Side-chain changes in a nanobody against a VOC domain-containing protein

The target was a VOC domain-containing protein.

Target sequence: MKSLNNLECVTLFVDDLARARAFYESVFDARPIYSDAVCSVIGLGGVMVNLLQETEALQLVQPVVPAASSAGPRMLMTIRVGDVDDACERLRQNGVDLVNGPIDRPWGRRTAAFSDPSGHMWEIAQEIPS

Starting nanobody: QVQLVESGGGSVQPGESLRLSCQASGRNFSNFDFAWYRQAPGKQRELVARIDPLGVTEYGDSAWGRFTISRDNTRNTVYLQMTSLNVEDTAVYYCNGRERRFGPDFKRENYWGRGTQVTVSS

In silico complex, binder last:
């Protein structure tokens, strides 16, 4: 039996699929590998990110009720980049306001964070040479 | 609807190579998981290799280190490159396609080819 060690897909529940699709295509420069009326899927490295209209989320997680977007973030997804300051400039050019950073963290990384239109949090990070 | 047609099977001697092809027709090729399975006489069908829409691969124990799965989304074709073949690789090889669904309708369409015979004998 193989271990549970192949993260295939992260499903993000979004409150406005059209707006989410536009954000991810522009900000992540990612074309969808699949789109229909309720979802849009992009690839980030070897992981799929499924933007799913939140009205459809119950079928995935029932009997648990999904939290509203106003509940605040419970996840932070990190993207390694070569240059956080450069990436922050590109985010600004795409109209994305940072939630925090860029800042050098005591754990040896330079990071900045931003939110998508549905409240999902992303971090960009680079290693700081010692 | 999607149809899968395998080709490239045949008879070879131990140590030789073969390349199997699976031509897919239909829509949404890029949103499919594809796999090769094989079945020897009297044995259960077993996974040889699979490849997802992003090109991420998994291999069955029998294929480890000798076989390579790949896909060409431009040609709607899935390949299995087999090297260092031995008599234990003799089987019918089947192409499998599974369309991914991420919305509320999770009925995944599951398609099988008719198979192609690979025979390894001296």
């Amino acid at each position: 039996m193989k271990s549970l060690n192949n993260l295939e897909c992260v499903t993000l529940f979004v409150d406005d699929l059209a707006r989410a699709r536009a954000f991810y295509e522009s900000v992540f420069d990612a074309r969808p590998i699949y789109s229909d009326a309720v979802c849009s899927v992009i690839g980030l490295g070897g992981v799929m990110v499924n933007l799913l209209q939140e009205t459809e989320a119950l079928q995935l997680v029932q009997p648990v009720v999904p939290a509203a977007s106003s509940a605040g973030p419970r996840m932070l997804m990190t993207i390694r980049v070569g240059d956080v300051d450069d990436a922050c400039e590109r985010l600004r050019q795409n109209g994305v306001d940072l939630v925090n950073g860029p800042i050098d963290r005591p754990w040896g990384r330079r990071t900045a964070a931003f939110s998508d239109p549905s409240g999902h949090m992303w971090e960009i990070a680079q290693e700081i040479p010692s | 609807q999607v149809q899968l047609v395998e080709s490239g099977g045949g008879s070879v001697q131990p140590g030789e190579s073969l390349r199997l092809s699976c031509q897919a027709s239909g829509r949404n090729f890029s949103n499919f998981d594809f796999a090769w399975y094989r079945q020897a006489p009297g044995k259960q069908r077993e996974l040889v290799a699979r490849i997802d829409p992003l090109g991420v691969t998994e291999y069955g124990d029998s294929a480890w280190g000798r076989f390579t799965i790949s896909r060409d989304n431009t040609r709607n074709t899935v390949y299995l490159q087999m090297t260092s073949l031995n008599v234990e690789d003799t089987a019918v090889y089947y192409c499998n396609g599974r369309e991914r669904r991420f919305g509320p309708d999770f009925k995944r369409e599951n398609y099988w080819g008719r198979g192609t015979q690979v025979t390894v004998s001296s």

All structures and binding outcomes described here were computed predictions, not measurements.

Trial 1 combined N31I, F32T and G103S, and the predicted result was stronger binding. In CDR1, Ile31 lay against the target's Tyr34 as the asparagine had, while position 32 made no lasting contact. In CDR3, Ser103 only grazed the target, much like the glycine. New hydrogen bonds joined binder Ser30 to the backbone of target Ile33, and the backbone of binder Phe102 to target Asn50. Isoleucine may suit an aromatic neighbour better, but no change was isolated. This design became the incumbent.

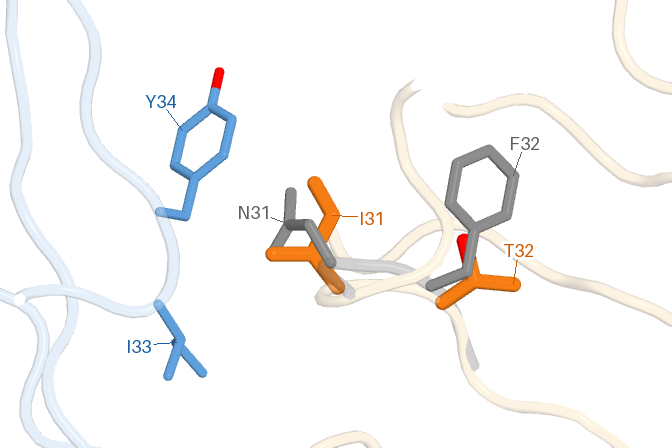
N31I and F32T near target Ile33 and Tyr34, with old side chains in gray, new ones in orange and target residues in blue. Throughout, dashed lines are the polar contacts of just the one model drawn; the text goes by what most predictions agree on, which may be fewer bonds.

In trial 2, P53I, R100H and D105L gave a much weaker predicted binder than the incumbent. Binder Pro53 had rested on target Met48, Arg100 had formed a salt bridge with target Glu8, and Asp105 had sat near the like charge of target Glu56. The variant could not be placed reliably, so there were no new contacts to explain the loss.

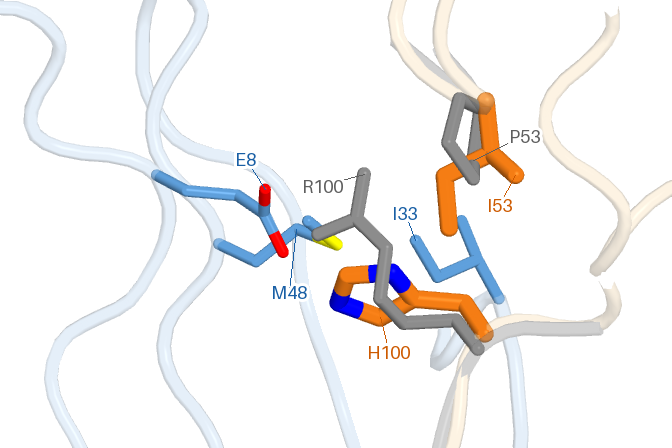
R100H and P53I with target Glu8, Ile33 and Met48.

The L54I variant of trial 3 was expected to bind more weakly than the incumbent. Leu54, in CDR2, lay across target Gly43, Gly46, Val47 and Met48, and isoleucine kept all but Gly43. Glycines leave the backbone open to close packing, and a side chain that branches nearer its own backbone probably covered that surface less well.

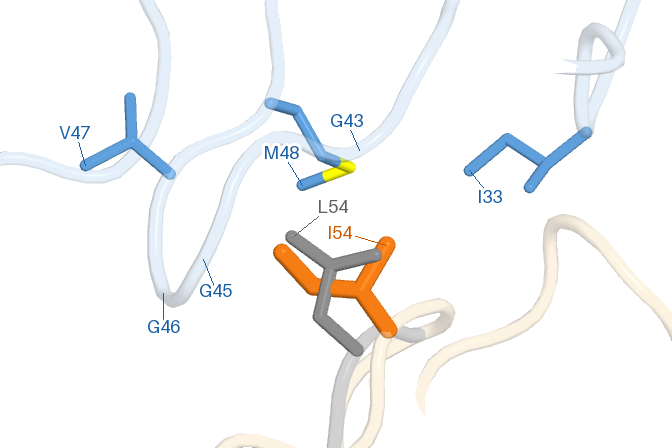
L54I with target Gly43, Gly46, Val47 and Met48.

With F106N in trial 4, the binder roughly matched the incumbent in predicted binding. Both side chains rested on target Tyr34, suggesting that the ring was dispensable. Nearby, binder Ser103 gained a hydrogen bond to target Asp36, while binder Pro104 lost contact with target Leu60. The incumbent stayed.

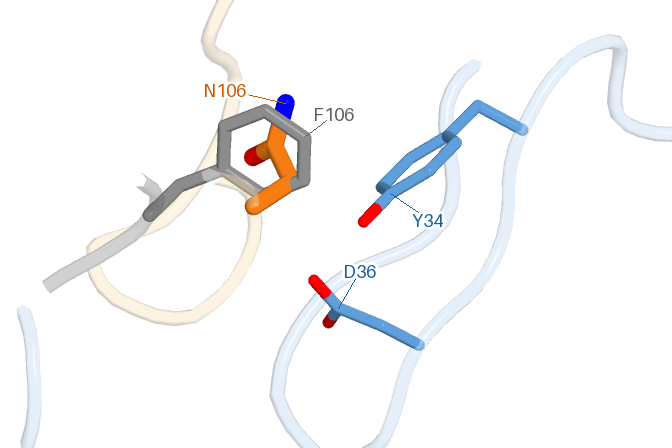
F106N with target Tyr34 and Asp36.

Carrying S30R, I31L and F102I in trial 5, the binder was predicted to attach far less firmly. The changes replaced the serine bonded to target Ile33, the isoleucine on target Tyr34, and the ring set against target Val41, Met48 and Asn50. No dependable model of the complex emerged, and the loss could not be assigned to any one change.

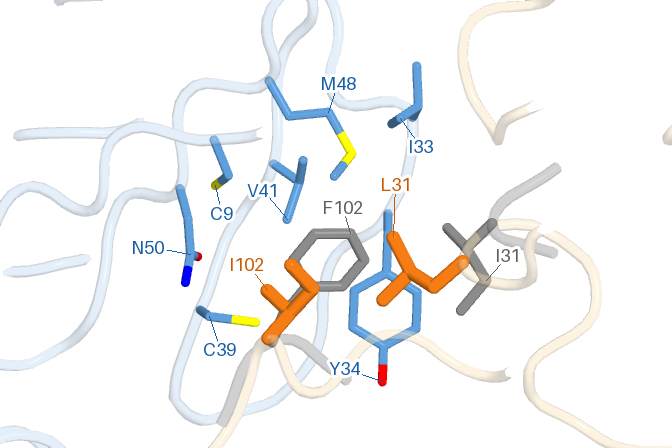
F102I and I31L with target Tyr34, Val41, Met48 and Asn50.

Trial 6 modified CDR3 through R100H, P104S and F106N, and predicted affinity rose. His100 gave up arginine's salt bridge and instead lay against target Glu8 and Met48. Ser104 traded proline's packing on target Glu56, Gln59 and Leu60 for a hydrogen bond to Glu56, while Asn106 made no lasting contact. F106N alone had been about neutral, so the gain plausibly involved one or both of the others. All three were carried into the new incumbent.

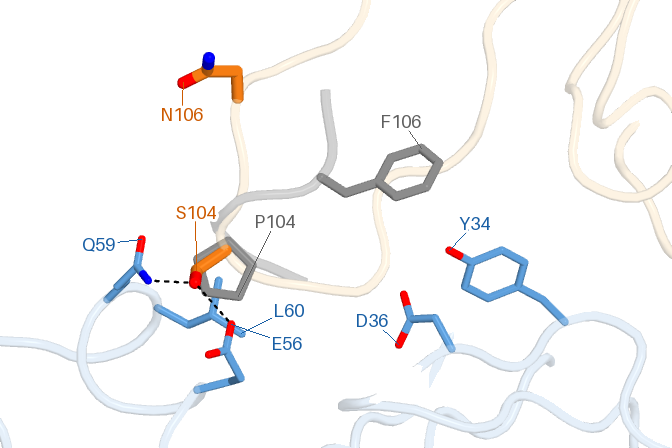
P104S and F106N with target Tyr34, Glu56, Gln59 and Leu60.

Trial 7 tested L54E, and the prediction was much weaker binding. The glutamate still reached target Gly43, Gly46 and Met48, but lost leucine's contact with Val47. The larger cost was probably that of drawing a carboxylate out of water onto a patch with no positive charge to meet it.

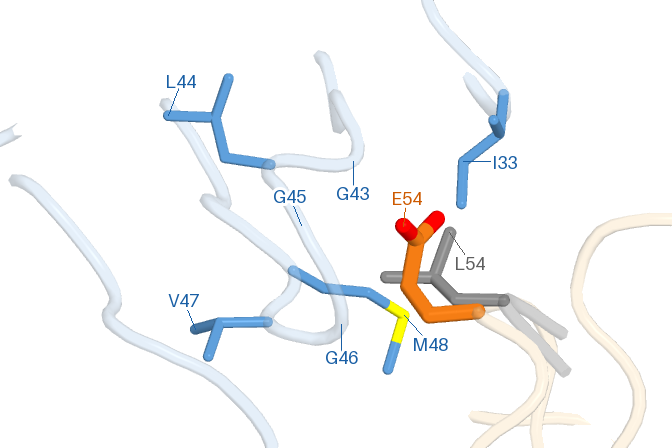
L54E with target Gly43, Gly46, Val47 and Met48.

In trial 8, F102Y made a weaker predicted binder. Tyrosine kept the packing on target Tyr34, Val41 and Met48, and its backbone still bonded to target Asn50, but it no longer packed against that residue. The added hydroxyl may have been hard to accommodate in this largely nonpolar site.

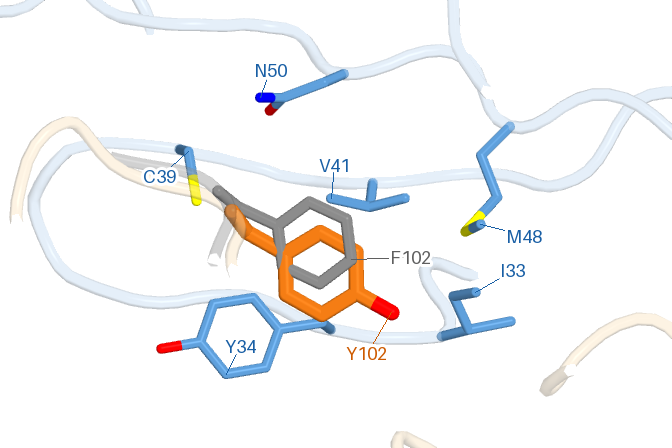
F102Y with target Tyr34, Val41, Met48 and Asn50.

The D52G, L54Y and S103R variant of trial 9 was expected to bind far more weakly. Binder Asp52 had made no lasting contact, and Ser103 had only brushed target Val38, Leu52 and Glu56, whereas Leu54 had covered the target's glycine-rich patch. Tyrosine and arginine may have been too bulky, but without a reliable pose this remained conjecture.

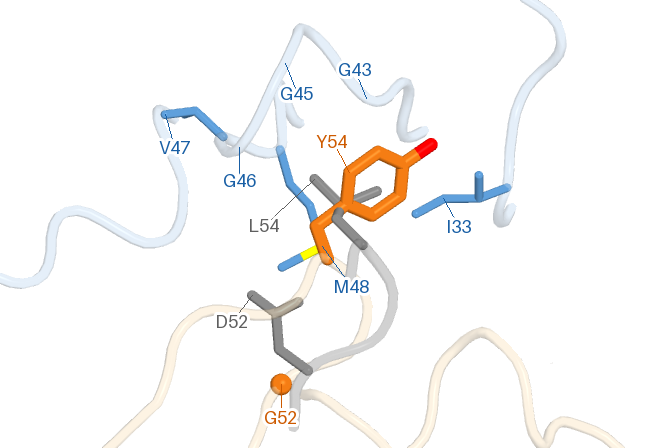
L54Y and D52G with target Gly43, Gly46, Val47 and Met48.

With P53I, H100Y and E109G in trial 10, the binder fell far short of the incumbent in predicted binding. Ile53 packed against target Ile33 and Met48, which proline had only skimmed. Tyr100 kept histidine's contacts and added a hydrogen bond to target Glu8, and binder position 109 had no steady partner before or after. These apparent gains did not explain the result.

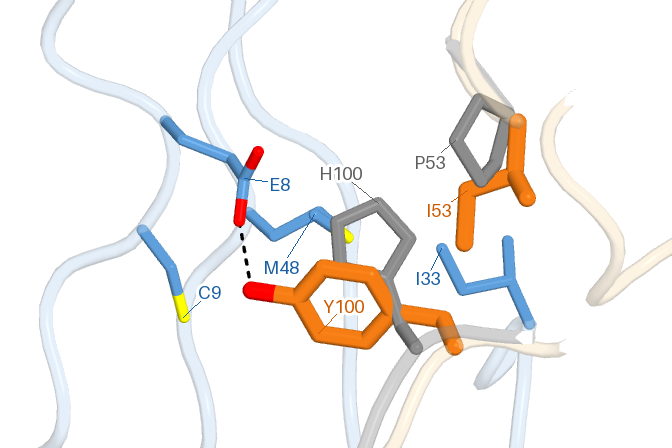
H100Y and P53I with target Glu8, Ile33 and Met48.

Carrying L54Q, V56Y and S103R in trial 11, the binder was predicted to hold on much less firmly, and its placement was uncertain. Binder Leu54 and Val56 had both rested on target Gly46. A polar amide and a large ring could have disturbed that packing, although arginine at the lightly engaged binder position 103 could also have contributed.

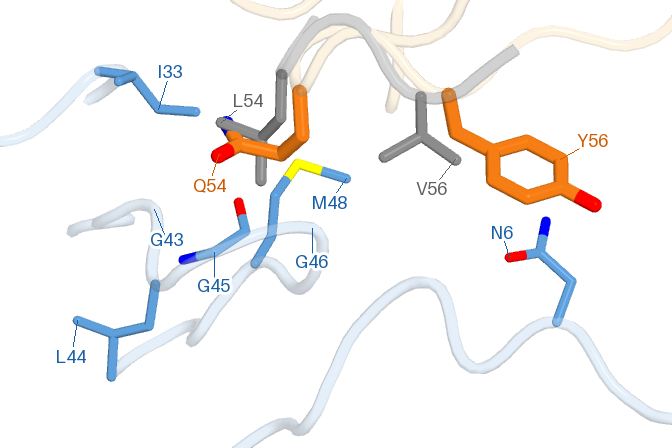
L54Q and V56Y with target Gly43, Gly46 and Met48.

Trial 12 introduced P53A, L54D and S103F, and computed affinity fell sharply. Of the binder residues replaced, Pro53 and Ser103 had made only glancing contacts, while Leu54 had been well seated. There was no trustworthy new pose. A penalty for aspartate would agree with L54E, but its share could not be separated.

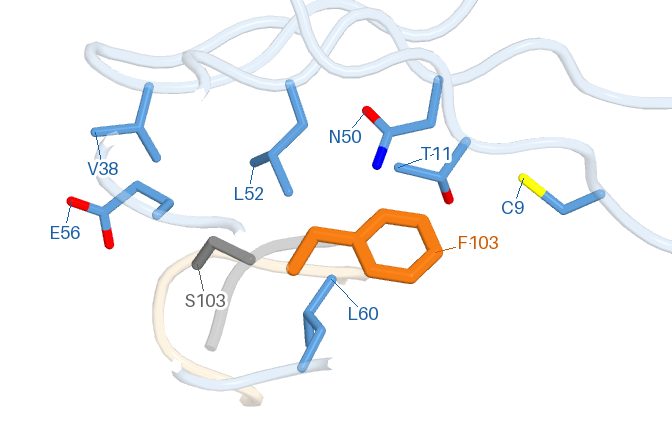
S103F with target Val38, Asn50, Leu52 and Glu56.

Trial 13 tested L54H alone, and the predicted effect was a large loss of binding. Replacing the leucine that lay on target Gly43, Gly46, Val47 and Met48 was enough to leave the binder without a credible pose. A flat, polar ring was apparently a poor substitute for an aliphatic side chain here.

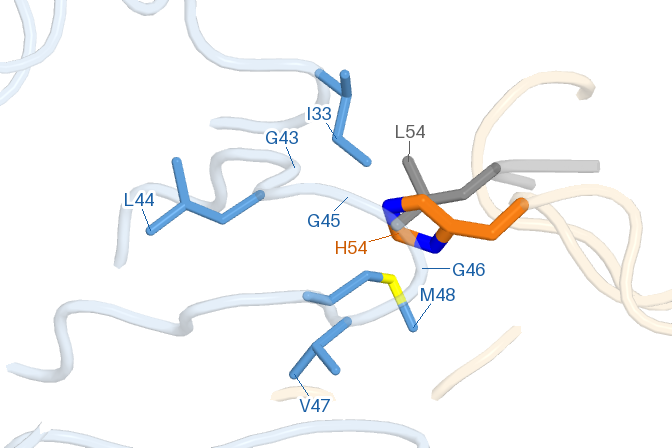
L54H with target Gly43, Gly46, Val47 and Met48.

In trial 14, D52Q, F102V and S104K produced a weaker predicted binder. Gln52 just reached the target, which aspartate had not steadily done. Val102 kept most of the ring's partners but exchanged target Met48 for Cys39. Lys104 lost serine's hydrogen bond to target Glu56 and formed no salt bridge in return. Either loss could have mattered, despite a new hydrogen bond from binder His100 to target Glu8.

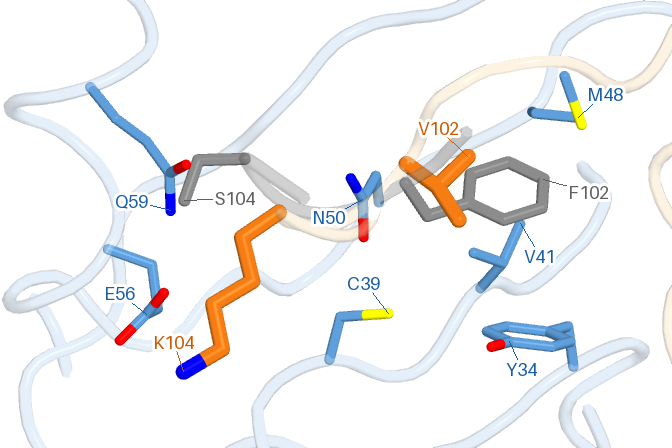
F102V and S104K with target Cys39, Val41, Met48 and Glu56.

The D105L variant of trial 15 was expected to bind far more strongly than the incumbent. Binder Asp105 had lacked a steady partner, whereas leucine settled onto target Asp36, Ala37 and Val38. The change probably both buried nonpolar surface and removed a negative charge from the neighbourhood of target Asp36 and Glu56. No such benefit had been visible in trial 2, among other changes on an earlier design. This variant became the incumbent.

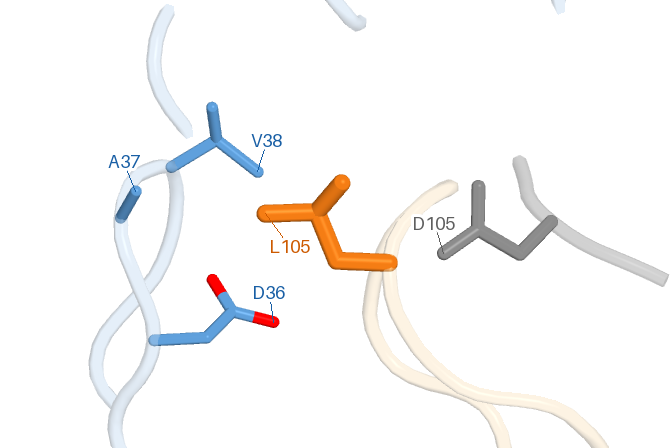
D105L with target Asp36, Ala37 and Val38, the old binder superimposed on the new pose.

With I31T, S104P and L105R in trial 16, the binder was predicted to underperform the incumbent by a wide margin. Thr31 stayed on target Tyr34. Pro104, which has neither a hydroxyl nor a backbone NH, lost serine's side-chain and backbone hydrogen bonds to target Glu56. Arg105 formed a salt bridge with that glutamate but kept only Val38 among leucine's partners. Neither this bridge nor one between binder Asp61 and target Lys2 seemed to compensate.

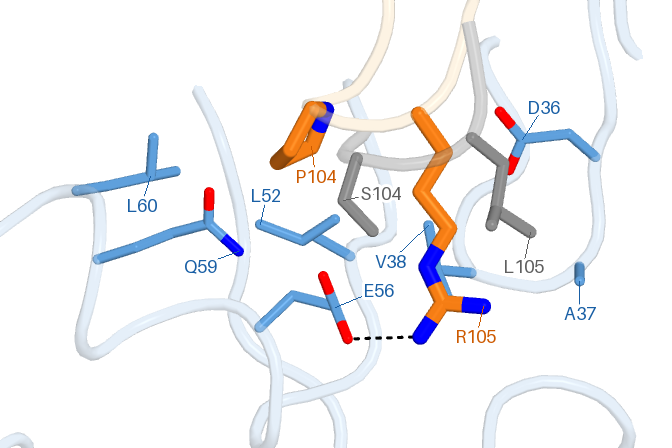
L105R and S104P with target Asp36, Val38, Glu56 and Gln59.

Carrying S103N in trial 17, the binder was predicted to attach less firmly. In the incumbent, Ser103 hydrogen-bonded to target Asp36 and lay against target Cys39. Asparagine kept the bond but packed on target Val38 instead, and binder Leu105 lost its contact with Asp36. The larger side chain may have unsettled the loop's fit.

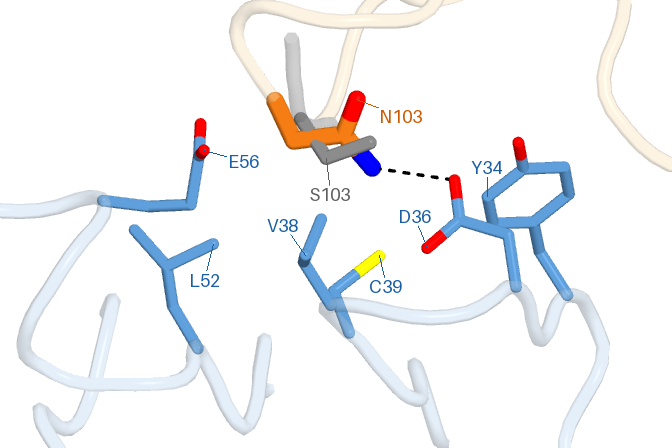
S103N with target Asp36, Val38 and Cys39.

Trial 18 modified the binder through R101K, S104A and N106Q, and predicted affinity fell. Lys101 lost arginine's hydrogen bond to target Gln59, Ala104 lost serine's bonds to target Glu56, and Gln106 remained on target Tyr34. The missing bonds to these helical residues were the likeliest cause, though the changes were not tested separately.

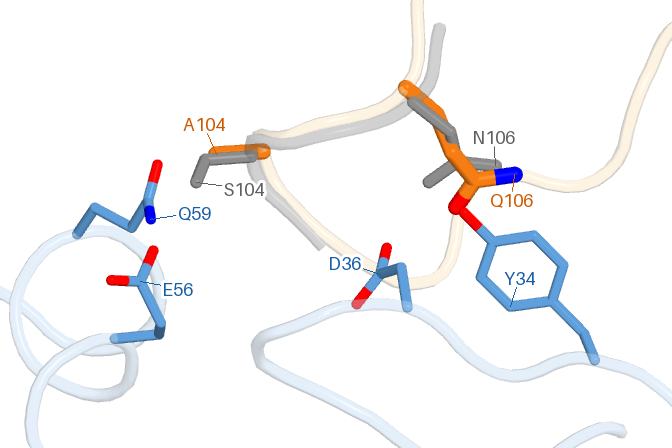
S104A and N106Q with target Tyr34, Glu56 and Gln59.

The best design overall came from trial 15. It carried N31I, F32T, R100H, G103S, P104S, D105L and F106N, and was predicted to bind far better than the starting nanobody, with a confidently modelled interface.

Final nanobody: QVQLVESGGGSVQPGESLRLSCQASGRNFSITDFAWYRQAPGKQRELVARIDPLGVTEYGDSAWGRFTISRDNTRNTVYLQMTSLNVEDTAVYYCNGREHRFSSLNKRENYWGRGTQVTVSS

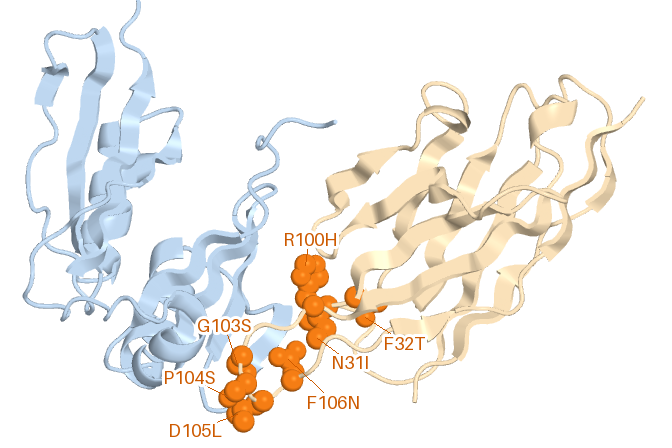
The whole final complex, with the target in pale blue, the binder in pale orange and side chains that differ from the start as orange spheres.

The predictions favored a binder with closely fitted hydrophobic side chains at positions 54, 102 and 105. Leu54 covered target Gly43, Gly46, Val47 and Met48, with binder Val56 alongside, and even isoleucine fell short there. Phe102 lay against target Tyr34, Val41, Met48 and Asn50, and was preferred to tyrosine. Leu105, on target Asp36, Ala37 and Val38, gave the one large gain traceable to a single change.

Around these, the predictions favored small hydrogen-bonding residues facing the target's acids: Ser103 for Asp36 and Ser104 for Glu56. The best design also placed Ile31 on target Tyr34, His100 on target Glu8 and Met48, and Arg101 at target Gln59, although these positions, like 104, were varied only in combination. Binder position 106 accepted either phenylalanine or asparagine.

The predictions argued against charged or polar residues at binder position 54, side chains larger than serine at 103, and aspartate at 105. With less certainty, since the changes came in groups, they also disfavored isoleucine at 53, smaller aliphatic residues at 102, and trading leucine's packing at 105 for a salt bridge.